Researcher: The target is a DUF5069 domain-containing protein from a Verrucomicrobiota bacterium: MSNEKVLALAPNLTRCAPRSVRSPLGPYGAIAARALDKCRAEIAGCAGPYHYNCPLDRAFFNFTKIDAAEFKTFVATGANDQEVADWAANKSRVRDARLILLWNLRFRFHPINLILEFDDWLHVRRNGRKARDRAERQI

The starting antibody Fv, numbered sequentially along each chain, is: VH: EVQLVESGGGLVQPGGSLRLSCAASGYFFRAIGTHWVRQAPGKGLEWVGYNTEFFDDQNYNEKFKGRFTISSDKSKNTAYLQMNSLRAEDTAVYYCSRQKYDKLYAYWGQGTLVTVSS VL: DIQMTQSPSSLSASVGDRVTITCRASQAIVNYLAWYQQKPGKAPKLLIYSASYLDTGVPSRFSGSGSGTDFTLTISSLQPEDFATYYCQEEYDGRLTFGQGTKVEIK

Modeller: All structures and binding outcomes here are computed predictions, not measurements.

Researcher: What do VH Y50M, F54Y, Y101I and Y105R do?

Modeller: Predicted binding improves, and this design becomes the parent. VH Ile101 keeps target Leu116 and trades Ile115 and Asp119 for Pro55 and Ile112, while VH Tyr54 reaches target Pro111 and Ile115. That hydrophobic fit may outweigh losing VH Tyr50's hydrogen bond to target Arg58. VH Arg105 makes no steady contact.

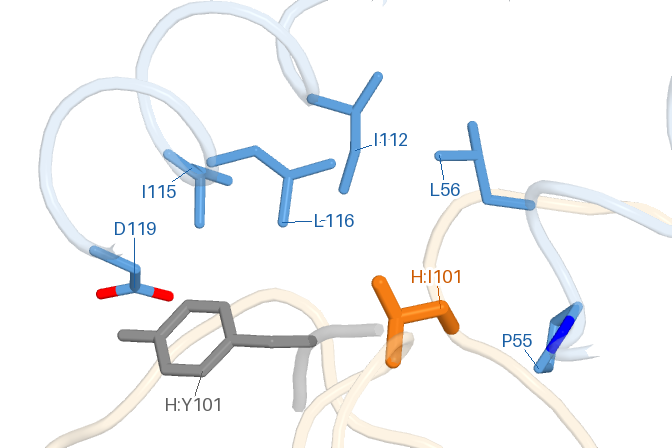
VH Y101I, old side chain gray and new orange, with target Pro55, Ile112 and Leu116 in blue. Each close-up shows one of several predicted models, with close polar atoms joined by dashes; the text follows the consensus of the predictions, so the two can differ.

Researcher: And VH R30V, Y54I and K103E?

Modeller: The calculation strongly disfavors them. The parent's residues pack against target Ile115, His110, Pro111, Pro49 and Tyr50, but the new complex cannot be placed reliably, so contacts offer no explanation.

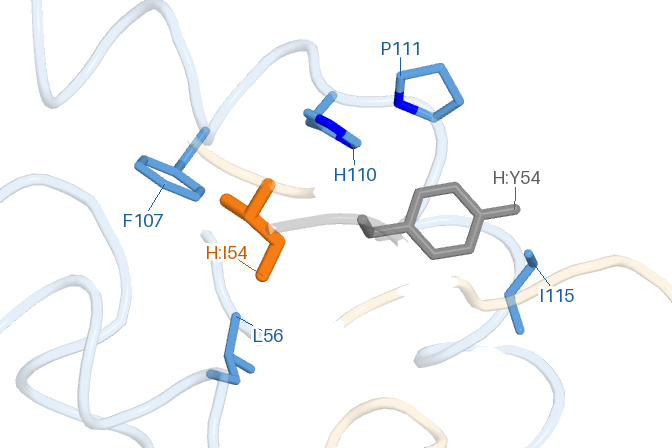
VH Y54I near target His110, Pro111 and Ile115.

Researcher: What about VL N31S, S50A and D93F?

Modeller: Predicted binding is reduced. VL Phe93 exchanges a hydrogen bond to target Asn53 for packing against Ala68, and the two smaller residues lose faint contacts. The new packing may not repay those losses.

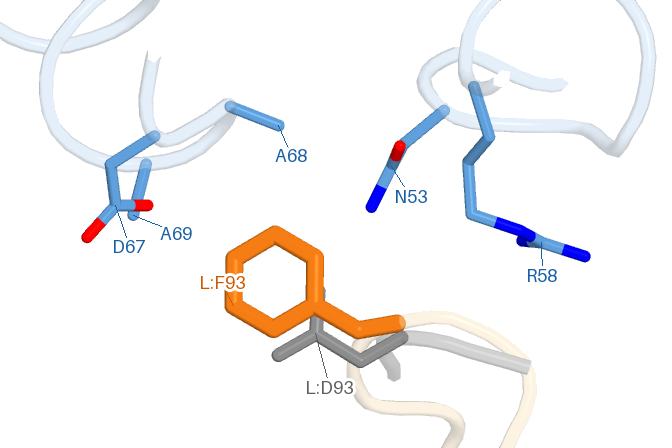
VL D93F near target Asn53 and Ala68.

Researcher: VH Y54H and D102E, with VL Y32R and D93S?

Modeller: The predicted effect is strongly negative. VH Glu102 keeps the salt bridge to target Arg34 and adds Lys38, but its longer side chain approaches target Asp57 and Asp120, possibly causing repulsion. VL also loses hydrogen bonds to target Glu42 and Asn53.

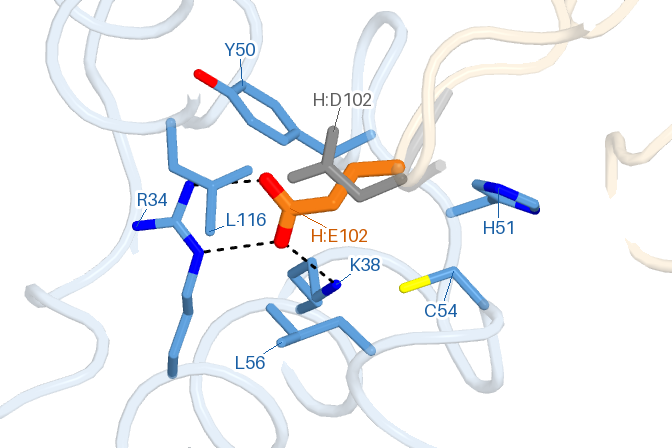
VH D102E near target Arg34, Lys38 and His51.

Researcher: How about VH I101L with VL Y32F, Y92L and D93E?

Modeller: Predicted binding is essentially unchanged, so the parent stays. VH Leu101 still meets target Ile112 and Leu116. VL Phe32, lacking a hydroxyl, loses hydrogen bonds to target Glu42 and Tyr52. New ones, from VL Ser50 to target Glu42 and VL Asn31 to target Lys72, may compensate.

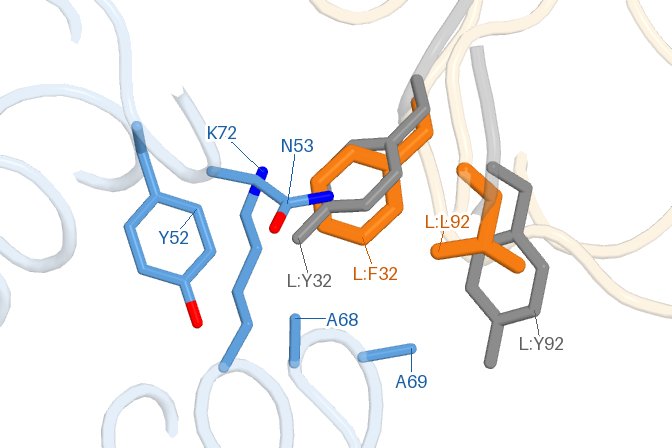
VL Y32F and Y92L near target Tyr52 and Ala69, with the parent overlaid on the new pose.

Researcher: And VL Y32F with Y53F and Y92W?

Modeller: This design is much less likely to bind, by the model. VL Phe32 again loses those hydrogen bonds, VL Trp92 rests against target Ala69, and the binder shifts. Since the previous design tolerates VL Phe32, the accompanying changes probably matter.

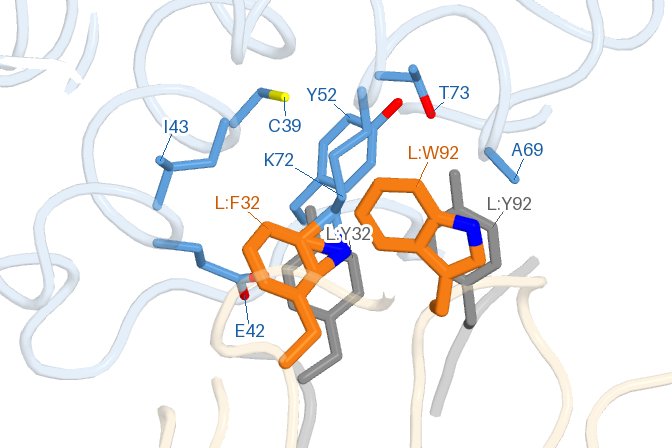
VL Y32F and Y92W near target Tyr52, Ala69 and Lys72, with the parent overlaid.

Researcher: VH R30S, Y54E and L104M, plus VL Y32R?

Modeller: The predicted effect is about neutral, and the parent stays. VL Arg32 replaces the hydrogen bond to target Glu42 with a salt bridge, VH Glu54 keeps target His110, and VH Met104 keeps target His51. Retaining these partners may explain the tie.

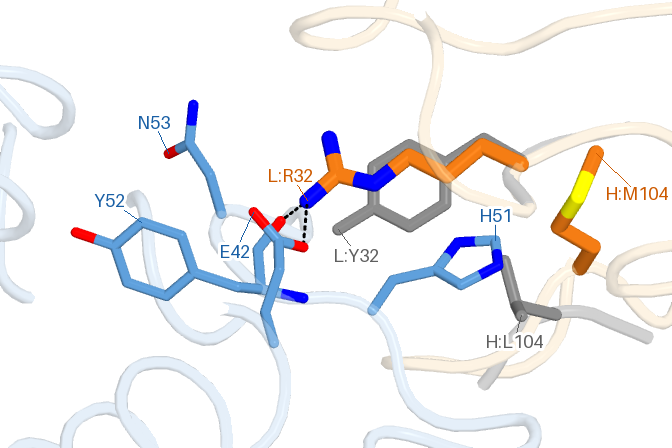
VL Y32R and VH L104M near target Glu42 and His51, with the parent overlaid.

Researcher: What about VH A31Y, Y54E and I101P, with VL Y32H?

Modeller: The calculation favors this design, making it the parent. VH Tyr31 packs against target His110 and Pro111, where alanine has no steady contact. VH Glu54 hydrogen-bonds to target His110 and Arg106, VH Pro101 retains target Ile112, and VL His32 preserves the bond to target Glu42. Wider coverage may help, though no change is isolated.

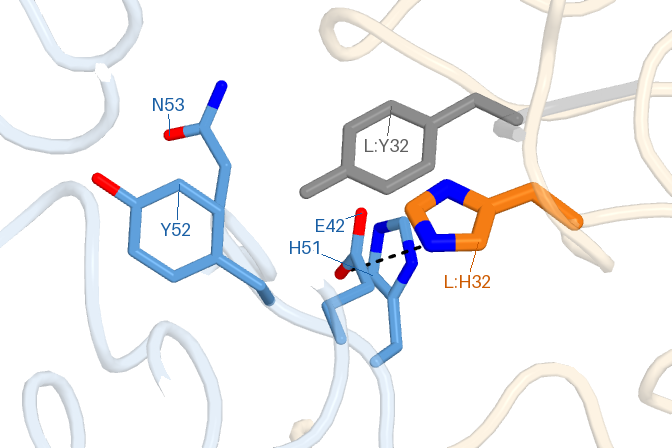
VL Y32H near target Glu42 and His51.

Researcher: VH F55N and D56N, with VL N31S?

Modeller: Predicted binding is reduced. VH Phe55 sits among target Pro55, Leu56, Ala59, Phe107 and Ile112, a hydrophobic patch that asparagine probably covers poorly despite new hydrogen bonds. Neutralizing VH Asp56 also removes its salt bridge to target Arg106.

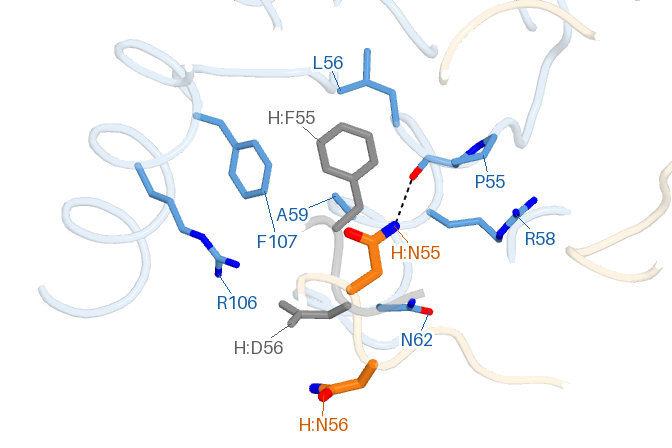
VH F55N and D56N near target Pro55, Ala59 and Arg106.

Researcher: And VH F28Y and D102L, with VL N31G?

Modeller: They are strongly disfavored by the calculation. VH Asp102 pairs with target Arg34 and Lys38, which uncharged leucine cannot do, and its backbone bond to target His51 disappears too. That is a plausible cause, although VL Gly31 also loses a hydrogen bond to target Gly48.

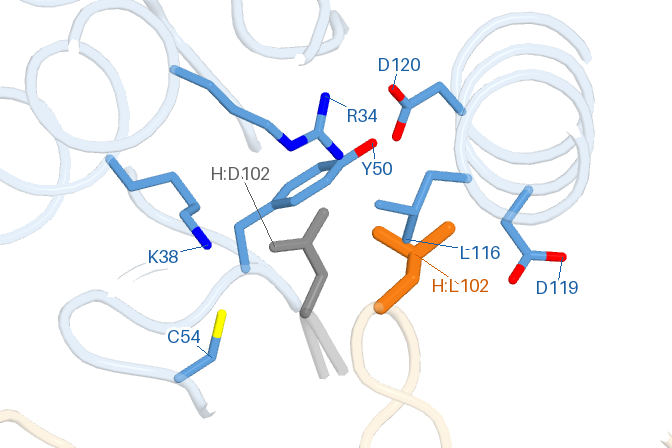
VH D102L near target Arg34, Lys38 and Asp119.

Researcher: VH F55D and K100Q, with VL V30E and E91Y?

Modeller: Predicted binding is greatly reduced. VH Asp55 leaves the hydrophobic patch for target Arg106, and the binder moves. Salt bridges from VH Lys100 to target Asp119 and VL Glu91 to target Arg58 vanish. VL Glu30 gains one with target Lys72, apparently too little to compensate.

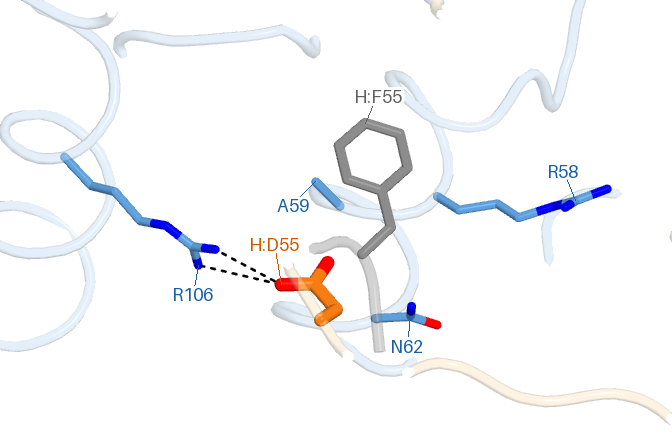
VH F55D near target Ala59 and Arg106, with the parent overlaid.

Researcher: How about VH K103I with VL E91D and D93N?

Modeller: The predicted effect is positive, and this becomes the parent. VH Ile103 packs against target Pro49 and Tyr50 as lysine does, perhaps suiting those rings better without a charge. Yet VL loses a salt bridge to target Arg58 and a hydrogen bond to Asn53, so contacts do not fully explain the gain.

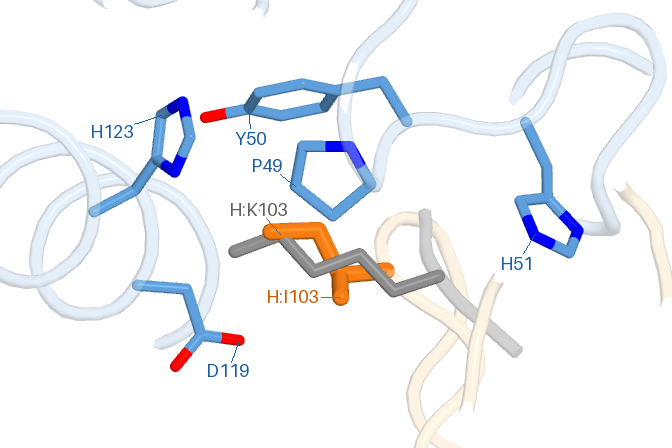
VH K103I near target Pro49 and Tyr50.

Researcher: VH I32S, I103K and L104F, with VL S50K?

Modeller: By the model, binding is far less likely. VL Ser50 hydrogen-bonds to target Pro49's backbone and His51, whereas lysine bonds only to target Tyr50's backbone. VH Lys103 and VL Tyr53 both lose target Pro49, suggesting a poorer fit along this loop.

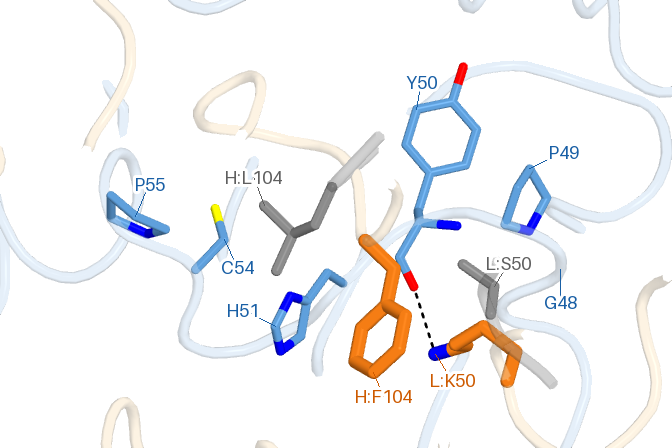
VL S50K and VH L104F near target Pro49, Tyr50 and His51.

Researcher: And VH F28Y with VL S50R and Y53F?

Modeller: The calculation disfavors them. VL Arg50 bonds to the target loop's backbone but loses His51, while VL Phe53 keeps its packing. VH Tyr28 gains a hydrogen bond to target Asp119 but loses Leu114. Either exchange could be responsible.

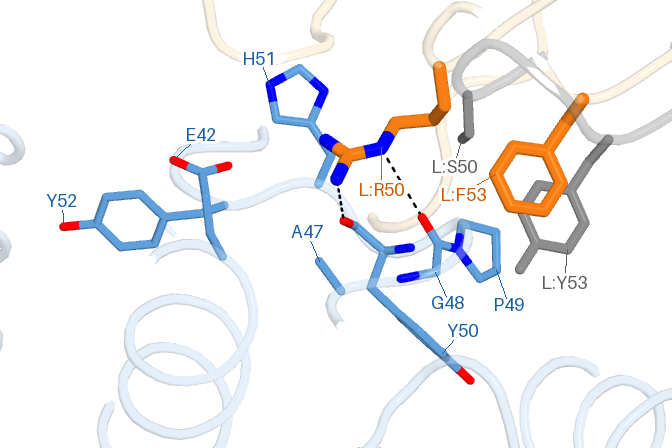
VL S50R and Y53F near target Gly48, Pro49 and Tyr50.

Researcher: What about VH F28Y with VL Y53E and G94F?

Modeller: Predicted binding is sharply reduced. VL Glu53 loses the aromatic packing against target Gly48 and Pro49, and VH Tyr28 again loses target Leu114. VL Phe94 adds contacts with target Cys54, Pro55 and Arg58, seemingly not enough to offset this.

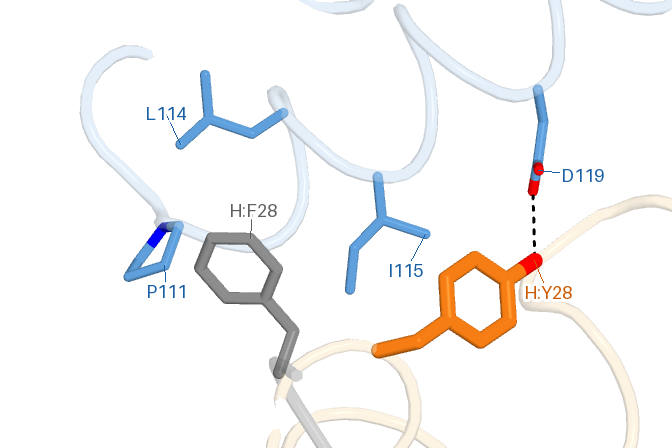
VH F28Y near target Leu114, Ile115 and Asp119.

Researcher: VH D102Y with VL S50T and G94D?

Modeller: The predicted effect is strongly negative. VH Tyr102 turns toward target Ile112 and Asp119, giving up Arg34, Lys38 and His51. VL Thr50 keeps serine's contacts, so the lost salt bridges seem the likelier cause.

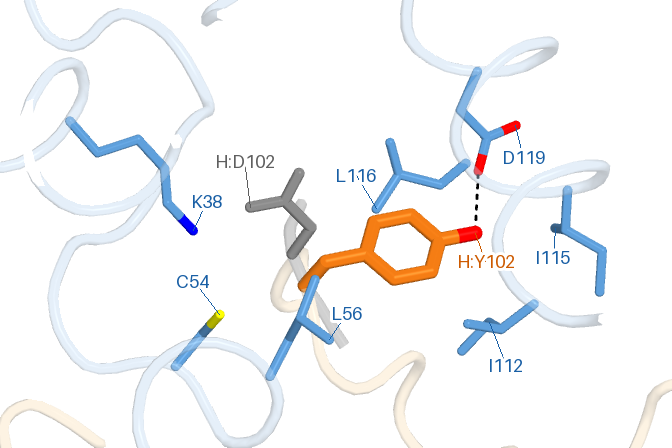
VH D102Y near target Lys38, Ile112 and Asp119.

Researcher: Which design is best overall?

Modeller: The current parent, with predicted binding much improved over the start. It carries VH A31Y, Y50M, F54E, Y101P, K103I and Y105R, and VL Y32H, E91D and D93N: VH: EVQLVESGGGLVQPGGSLRLSCAASGYFFRYIGTHWVRQAPGKGLEWVGMNTEEFDDQNYNEKFKGRFTISSDKSKNTAYLQMNSLRAEDTAVYYCSRQKPDILRAYWGQGTLVTVSS VL: DIQMTQSPSSLSASVGDRVTITCRASQAIVNHLAWYQQKPGKAPKLLIYSASYLDTGVPSRFSGSGSGTDFTLTISSLQPEDFATYYCQEDYNGRLTFGQGTKVEIK

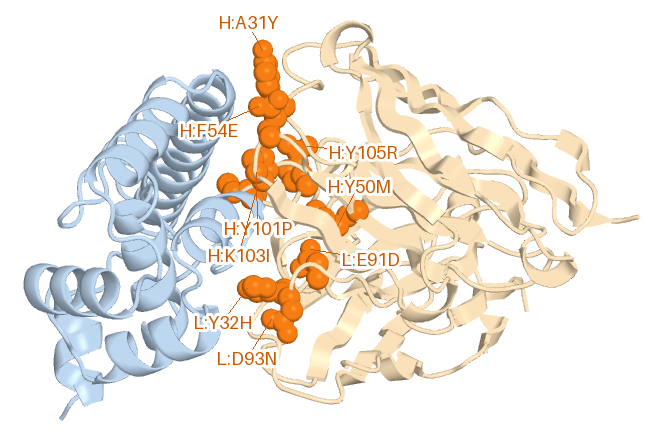
The final complex, target pale blue and binder pale orange, with changed side chains as orange spheres.

Researcher: What does this target want from a binder?

Modeller: The predictions favor aspartate at VH 102 for target Arg34 and Lys38, and phenylalanine at VH 55 for the hydrophobic patch around target Phe107. They also favor aromatics at VH 28 and 31 along target His110 to Ile115, and a nonpolar VH 103 against target Pro49 and Tyr50.

Around these, the favored design matches charges: VH Asp56, Asp57 and Lys100 meet target Arg106, Arg58 and Asp119 respectively. VL 32 donates a hydrogen bond to target Glu42, while VL Asn31, a small polar VL 50 and an aromatic VL 53 hold the target loop from Gly48 to His51.

The calculations argue against replacing VH Asp102, even with glutamate, making VH 55 polar, putting tyrosine at VH 28, or placing long charged side chains at VL 50 or 53. Because the changes come in groups, each single-position preference is an inference.